# Antibody mutations against an archaeal copper-exporting ATPase

The target is putative copper-exporting P-type ATPase A from Archaea, possibly a single domain of it.

Target sequence: MSELKKEEVQLKVLGMACGGCKAAVEAALGSLDGVSSAEVDLAAKTARVRYDPSKLARKDLQEAIEKAGYKVG

Starting antibody Fv, with each chain numbered sequentially: VH: EVQLVESGGGLVQPGGSLRLSCAASGFTFSDYAMHWVRQAPGKGLEWVASIDTSDGVTYYADSVKGRFTISADTSKNTAYLQMNSLRAEDTAVYYCARMDLYEYDGEVYSKFYWGQGTLVTVSS VL: DIQMTQSPSSLSASVGDRVTITCRASQSIDSYLAWYQQKPGKAPKLLIYSASTLESGVPSRFSGSRSGTDFTLTISSLQPEDFATYYCQQLYSPRLTFGQGTKVEIK

Predicted structure:
Amino acid sequence: MSELKKEEVQLKVLGMACGGCKAAVEAALGSLDGVSSAEVDLAAKTARVRYDPSKLARKDLQEAIEKAGYKVG
Amino acid sequence: EVQLVESGGGLVQPGGSLRLSCAASGFTFSDYAMHWVRQAPGKGLEWVASIDTSDGVTYYADSVKGRFTISADTSKNTAYLQMNSLRAEDTAVYYCARMDLYEYDGEVYSKFYWGQGTLVTVSS
Amino acid sequence: DIQMTQSPSSLSASVGDRVTITCRASQSIDSYLAWYQQKPGKAPKLLIYSASTLESGVPSRFSGSRSGTDFTLTISSLQPEDFATYYCQQLYSPRLTFGQGTKVEIK
Repeated sequence: MSELKKEEVQLKVLGMACGGCKAAVEAALGSLDGVSSAEVDLAAKTARVRYDPSKLARKDLQEAIEKAGYKVG
Repeated sequence: EVQLVESGGGLVQPGGSLRLSCAASGFTFSDYAMHWVRQAPGKGLEWVASIDTSDGVTYYADSVKGRFTISADTSKNTAYLQMNSLRAEDTAVYYCARMDLYEYDGEVYSKFYWGQGTLVTVSS
Repeated sequence: DIQMTQSPSSLSASVGDRVTITCRASQSIDSYLAWYQQKPGKAPKLLIYSASTLESGVPSRFSGSRSGTDFTLTISSLQPEDFATYYCQQLYSPRLTFGQGTKVEIK
């Protein structure tokens, strides 16, 4: 298998009112099979996610964030 | 200088209501999350409610959910705790707190800045 | 919710003793843990944040450490002003929680 084409999405994440909120959202996204990176910008309230679109859709990313206790805007 | 001043505490009968205020000064209120923490006489600290003032998202402890409402008015630099259907178990000193969040060199640091508290007594 | 199990609930100690208080988190909270001292009628006073960072103005006899989900507050040589109740707090999740407290009493 050659290089996999990754997609990138930026999601608005609400309710990050804690010290570990960035780490928790990044961990929830990073635990998904098919995510290659998840970077939260706490000041902008966003998560930038690179992922394999053959394994995951945007909805799966949103569900992981919501299962972790946050909301997607 | 940063200050948090709670007010609105007092004596109230069971089933009654009170609204607590947390007046903030010395910082940009909309940049912070605000919290209420209570302490019943002789007991430990219990987190009650939080609001992220930037997006309005709120969180509640199970013990107060449905009875208490946290809100914030950024034009007045004030957070509120509306307490309804009060019970004897709600008797406590109520503290407001500002959550300080810092990101430095990729690390996030957090700590509370506390007010002095206001006493709520729920008694016949 | 993340549960913070603090132990012991109370202890008796003499001036000069080394005192150790522990908190265990029910899940990983990284280093997002604070320690407070509280005296009767006063708001909690921050001692340590980020598990091991000493707050400005706090005496160096206080220290904090982490091993996995176990966190320790140590007072290396207890002073008369240290008789108080101590609390841990996790700041990892937005539903913040405290340990039950440890009362440090004069022996």

All structures and binding effects described here are computed predictions, and none has been measured.

## Mutant 1

VH Ser110 in CDR-H3 grazes target Gly19, and VL Ser93 in CDR-L3 grazes target Cys18. What do VH S110T and VL S93H do?

The ranking is essentially unchanged, so the starting design stays. Thr110 packs against Gly19, while His93 remains peripheral.

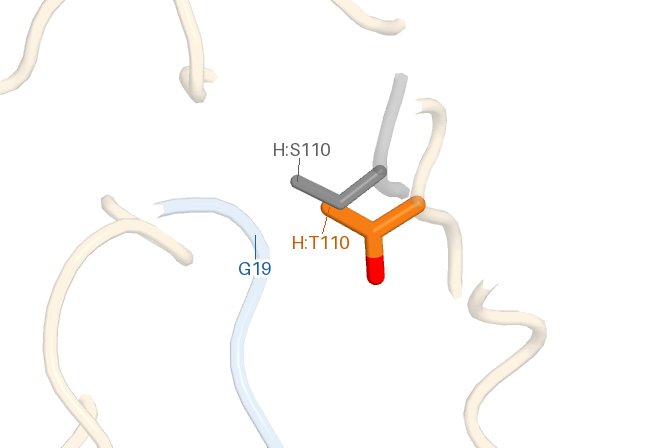
VH S110T beside target Gly19, with the old side chain gray, the new one orange and the target blue. These views use one predicted model apiece and draw its polar contacts as dashes; the description keeps to bonds found in a majority of the models.

## Mutant 2

VH Asp52 in CDR-H2 touches target Ala17 and salt-bridges to Lys45. VH Met99, VH Leu101 and VL Pro94 surround target Cys18, with Pro94 also touching Tyr70. How do VH D52Y, M99Y and L101R fare with VL P94W?

The mutant ranks far lower and cannot be placed reliably. The larger side chains may crowd the cysteine loop.

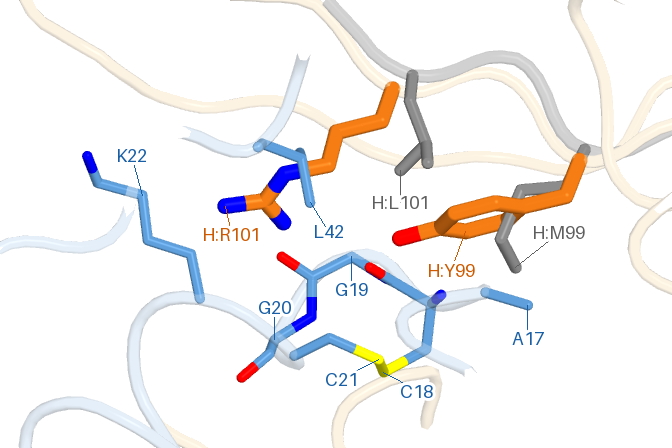
VH L101R and M99Y near target Ala17 to Lys22, overlaid on the earlier pose.

## Mutant 3

VH Val108 touches target Gly19 and Leu42. What if VH V108P joins VH D52N, M99E and L101E, at the positions facing Ala17, Lys45 and Cys18?

The predicted loss is large, and the binding mode is uncertain. Two neighboring carboxylates may be costly to bury.

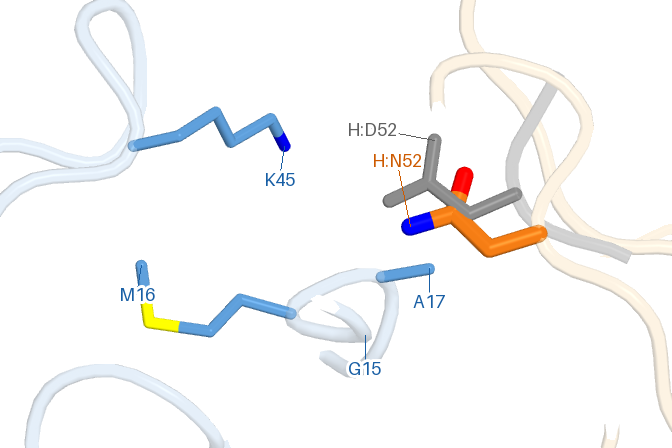
VH D52N near target Ala17 and Lys45.

## Mutant 4

VH Glu103 salt-bridges to target Lys22. VL Tyr92 touches target Gly20 and Ala24, with a backbone hydrogen bond to Gly20. What follows from VH E103K and VL Y92F?

The modelled interface deteriorates. Phe92 keeps the packing and adds Ala23 but lacks the hydrogen bond. Lys103 finds no steady partner, plausibly because Lys22 repels it.

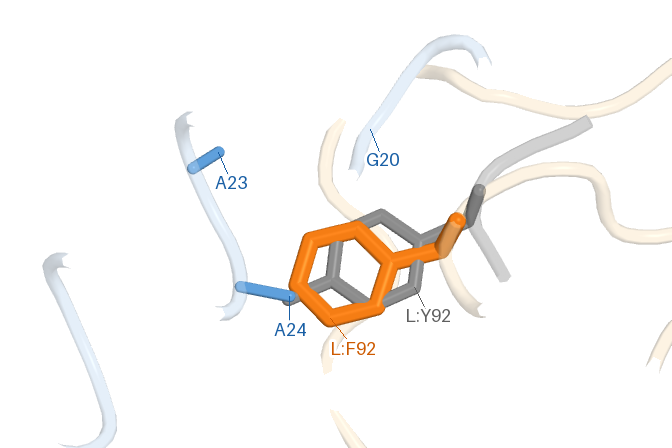
VL Y92F beside target Gly20, Ala23 and Ala24.

## Mutant 5

VH Asp52 pairs with target Lys45, and VL Leu91 bonds backbone to backbone with target Gly19. What happens with VH D52R and VL L91S?

A large predicted gain makes this the best design so far. Arg52 hydrogen-bonds to the backbone of target Met16 and Leu42 and packs against Ala17 and Lys45. VH Ser54 now bonds to Lys45, and Ser91 adds a backbone bond to Gly20 as VL Tyr92 loses its own. Arginine's reach and hydrogen-bond donors may outweigh the lost salt bridge, though either mutation could be responsible.

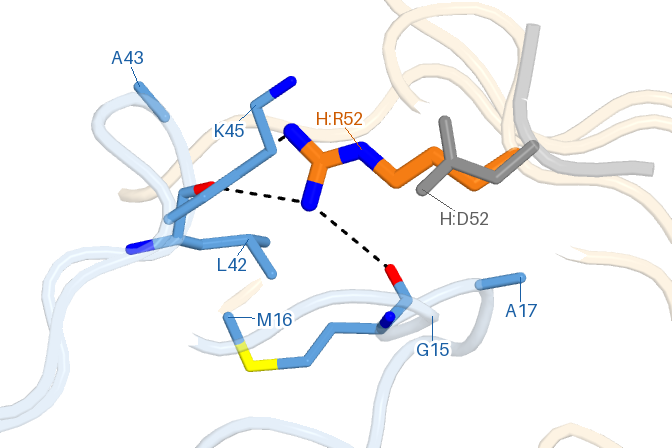
VH D52R among target Met16, Ala17, Leu42 and Lys45.

## Mutant 6

VH Val108 now touches target Gly19, Lys22 and Leu42, while VL Tyr92 covers the helix at Gly20, Ala23 and Ala24. How do VH V108L and VL Y92M compare?

They rank lower than the best design so far. Met92 keeps the same partners, but Leu108 retains only Leu42, suggesting that compact valine fits better.

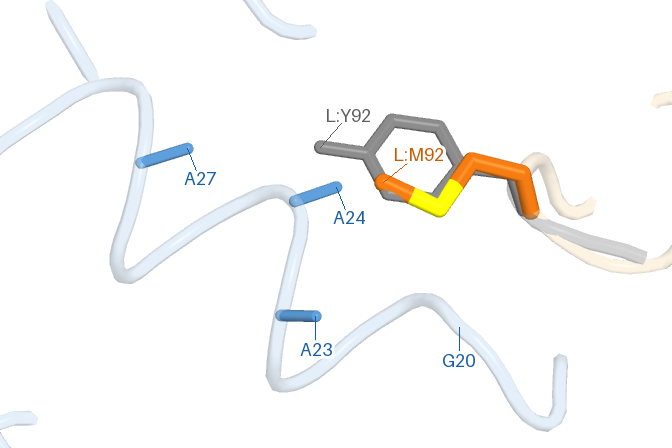
VL Y92M beside target Gly20, Ala23, Ala24 and Ala27.

## Mutant 7

VH Ser54 hydrogen-bonds to target Lys45. VH Asp55 touches Leu14 and Lys45 and bonds to the Gly15 backbone. VH Tyr102 and Ser110 brush Leu42 and Gly19, respectively. What do VH S54V, D55F, Y102E and S110I bring?

They bring a large predicted loss and no dependable pose. Valine and phenylalanine cannot make the side-chain hydrogen bonds they replace, which may contribute.

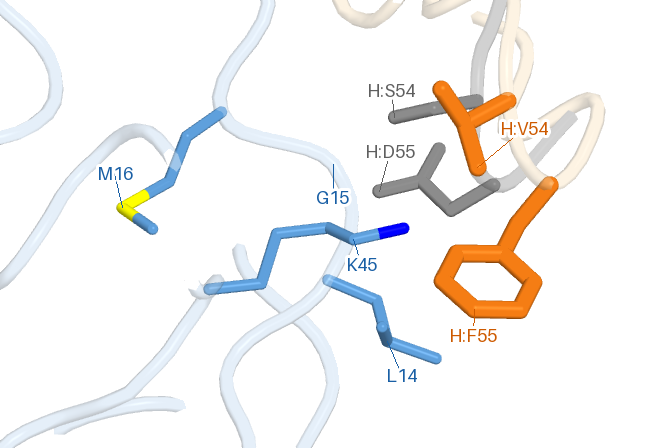
VH D55F and S54V near target Leu14, Gly15 and Lys45, overlaid on the earlier pose.

## Mutant 8

VH Asp31 in CDR-H1 skims target Ala43, and VH Asp55 lies against Leu14, Gly15 and Lys45. How does VH D31G with D55E fare?

The modelled interface deteriorates. Gly31 loses touch with the target. Glu55 adds a salt bridge to Lys45, but VH Ser54 loses its bonds to that lysine, perhaps a poor exchange.

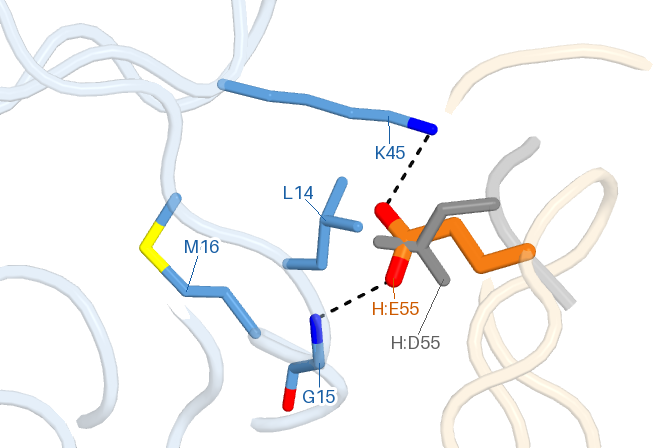
VH D55E near target Leu14, Gly15 and Lys45.

## Mutant 9

VH Met99 rests on target Cys18 and Gly19, while VH Asp31 only brushes Ala43. What comes of VH D31V and M99F?

The pair ranks far lower, with no reliable placement. As in mutant 2, a rigid ring at 99 may fit poorly.

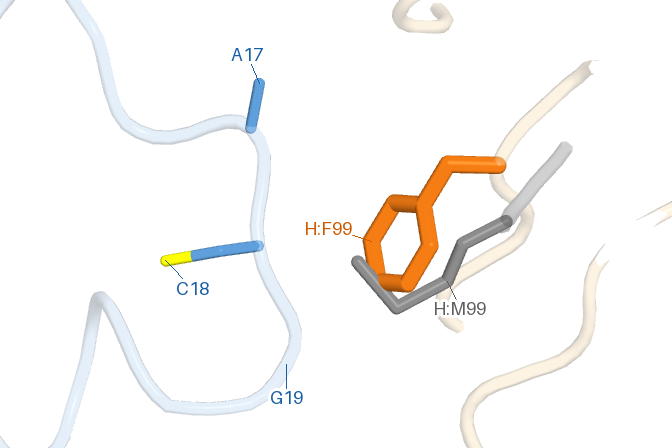
VH M99F beside target Ala17, Cys18 and Gly19.

## Mutant 10

VH Asp55 bonds to the target Gly15 backbone, and VL Tyr32 in CDR-L1 covers Gly19, Gly20 and Ala23. What is the effect of VH D55Y and VL Y32F?

The modelled interface deteriorates sharply. Tyr55 makes no lasting contact, and Phe32 loses Ala23. VH Asp31 gains a salt bridge to Lys45, apparently too little to compensate.

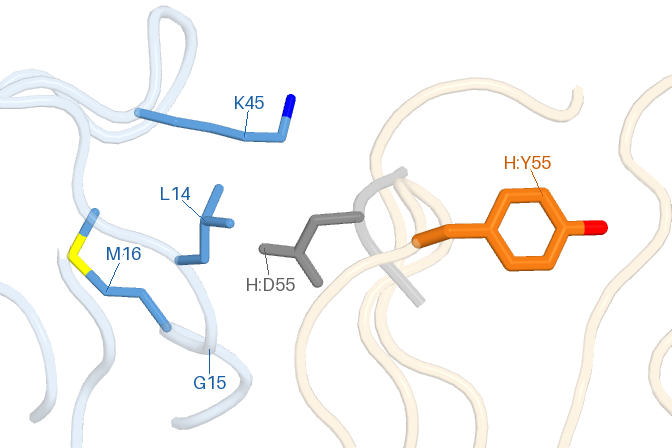
VH D55Y near target Leu14, Gly15 and Lys45.

## Mutant 11

VH Asp31 and VL Asp30 graze target Ala43 and Ala23, respectively. VH Thr53 has no steady contact, and VH Met99 touches Cys18 and Gly19. What do VH D31E, T53P and M99E do alongside VL D30G?

The modelled interface improves, and all four carry forward into the best design so far. Glu31 packs against Ala43, and Glu99 keeps Cys18 while hydrogen-bonding to the Gly19 backbone. Pro53 and Gly30 make no steady contact. Satisfying a backbone amide may help, but no mutation is isolated, and Glu99 also appeared in the lower-ranked mutant 3.

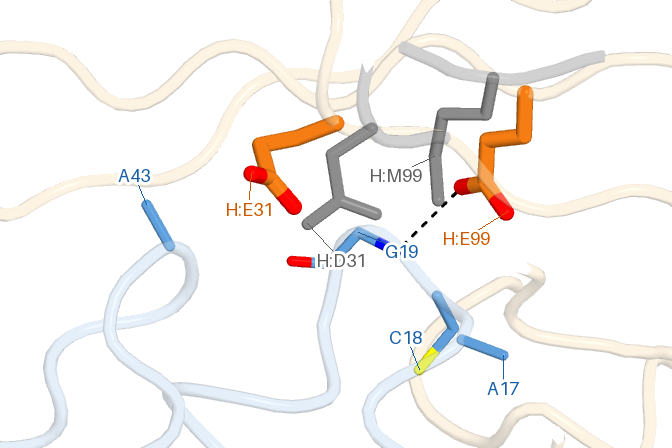
VH M99E and D31E with target Cys18, Gly19 and Ala43.

## Mutant 12

VL Pro94 nestles against target Ala17, Cys18, Cys21 and Tyr70, and VL Tyr32 against Gly19, Gly20 and Ala23. Where do VL Y32F and P94S rank?

They rank far lower, and the pose becomes uncertain. Serine probably replaces proline's rigid, nonpolar ring poorly, although Y32F may share the cost.

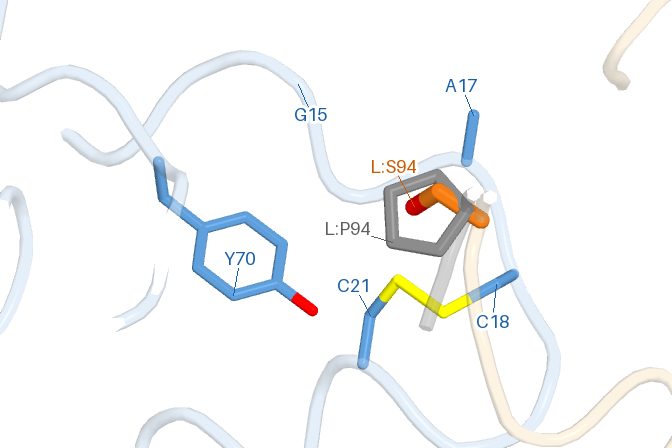
VL P94S near target Ala17, Cys18, Cys21 and Tyr70.

## Mutant 13

VH Glu31 touches target Ala43, and VH Leu101 spans Cys18 and Leu42. VL Tyr32 and Ser91 both meet Gly20. What follows from VH E31D and L101E with VL Y32F and S91L?

A large predicted loss follows. The VL contacts persist, but Asp31 loses Ala43, Glu101 touches only Gly19, and VH Arg52 lets go of Leu42. A charge at 101 probably suits this nonpolar patch poorly.

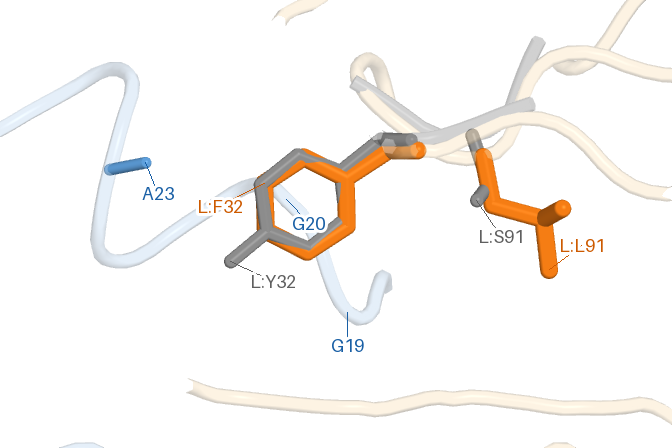
VL Y32F and S91L beside target Gly19, Gly20 and Ala23.

## Mutant 14

VH Glu103, close to target Asp41, pairs with Lys22 and bonds to the Leu42 backbone. VL Tyr92 covers Gly20, Ala23 and Ala24. What about VH E103L and VL Y92G?

The mutant ranks far lower and has no trustworthy pose. Leucine cannot make those polar bonds, and glycine offers no side chain for packing, so both may contribute.

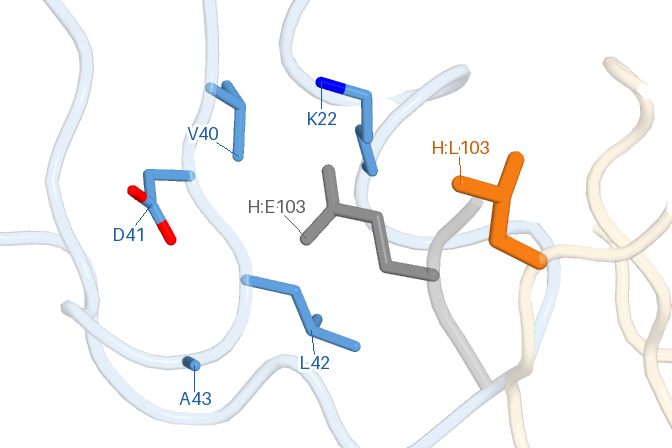
VH E103L near target Lys22, Asp41 and Leu42, overlaid on the earlier pose.

## Mutant 15

VH Arg52 bonds to target Met16 and Leu42, and VH Glu99 to Gly19. VH Val108 touches Gly19, Lys22 and Leu42, and VL Tyr92 covers the helix. How do VH R52N, E99M and V108P fare with VL Y92F?

The modelled interface deteriorates. Asn52 reaches only Met16, Met99 only Cys18, and Pro108 only Lys22, while Phe92 keeps its partners. The weakened hold on Leu42 and Gly19 is a plausible cause.

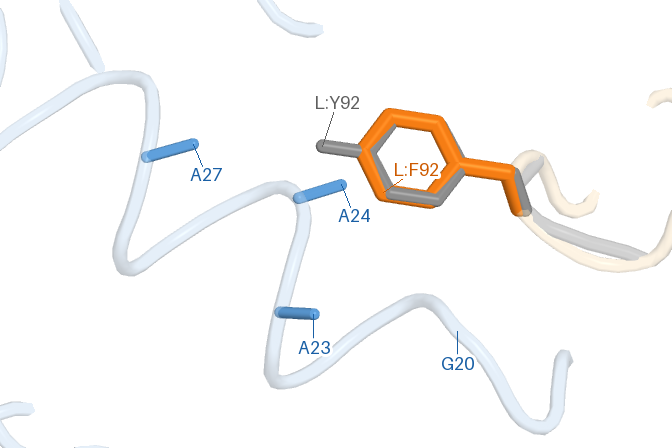
VL Y92F beside target Gly20, Ala23, Ala24 and Ala27.

## Mutant 16

VH Glu31 touches target Ala43, VH Arg52 and Glu103 both bond to Leu42, and VL Tyr32 reaches Ala23. What do VH E31D, R52D and E103Y do with VL Y32F?

The predicted loss is large. Asp52 regains the Lys45 salt bridge but lacks arginine's backbone bonds. Tyr103 merely packs against Leu42, Asp31 hardly reaches Ala43, and Phe32 loses Ala23. The cost is probably shared.

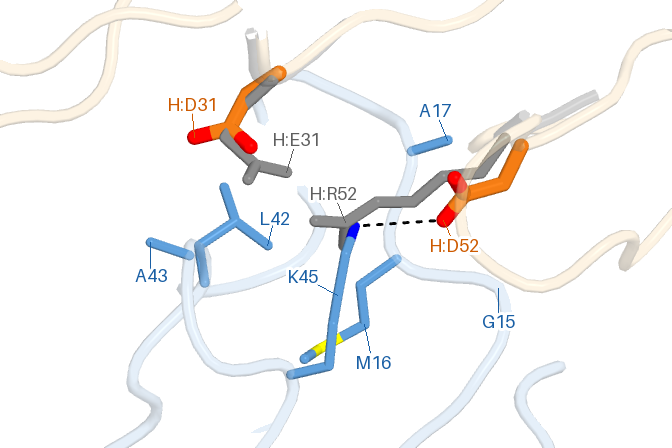
VH R52D and E31D near target Met16, Leu42, Ala43 and Lys45.

## Mutant 17

In CDR-H1, VH Glu31 lies against target Ala43 and VH His35 brushes Ala17. What happens with VH E31F and H35I?

The mutant ranks far lower and cannot be placed with confidence. Such modest contacts do not explain the drop.

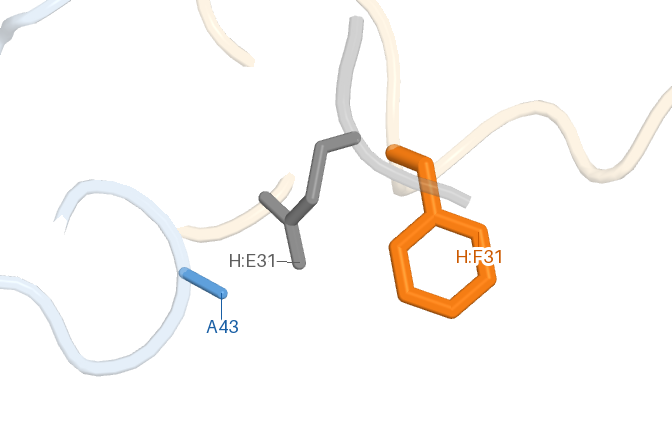
VH E31F near target Ala43, overlaid on the earlier pose.

## What the target wants from a binder

The best design overall is mutant 11, carrying VH D31E, D52R, T53P and M99E with VL D30G and L91S. It ranks far higher than the start, with a confidently predicted interface.

Final sequence: VH: EVQLVESGGGLVQPGGSLRLSCAASGFTFSEYAMHWVRQAPGKGLEWVASIRPSDGVTYYADSVKGRFTISADTSKNTAYLQMNSLRAEDTAVYYCAREDLYEYDGEVYSKFYWGQGTLVTVSS VL: DIQMTQSPSSLSASVGDRVTITCRASQSIGSYLAWYQQKPGKAPKLLIYSASTLESGVPSRFSGSRSGTDFTLTISSLQPEDFATYYCQQSYSPRLTFGQGTKVEIK

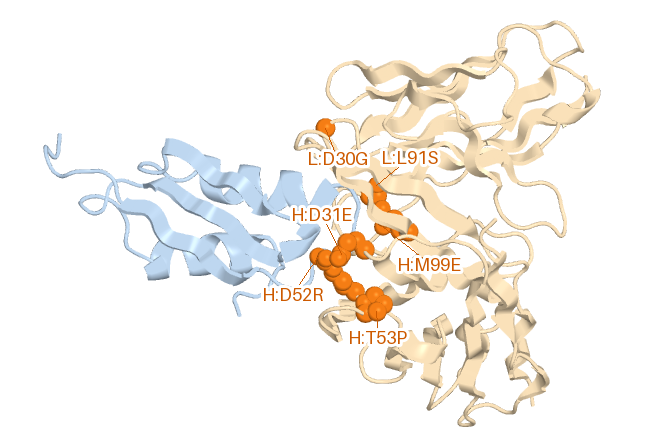
The final complex, with the target pale blue, the binder pale orange and mutated side chains as orange spheres.

The predictions favor polar side chains that meet the target's exposed backbone: VH Arg52 for Met16 and Leu42, VH Asp55 and Tyr59 for Gly15, and VH Glu99 for Gly19. VH Glu103 pairs with target Lys22, VH Ser54 with Lys45, and VH Glu31 reaches Ala43.

They also favor closely fitting nonpolar groups, with VH Leu101 and Val108 at target Leu42 and VL Pro94 at the cysteines. VL Tyr32 and Tyr92 cover the start of the target helix, where small VL Ser91 bonds through its backbone to Gly20.

They disfavor aromatic rings at VH 55 or 99, charge at VH 101, loss of the acid at VH 103, and phenylalanine at VL 32. Every mutant combines mutations, so these preferences remain inferences.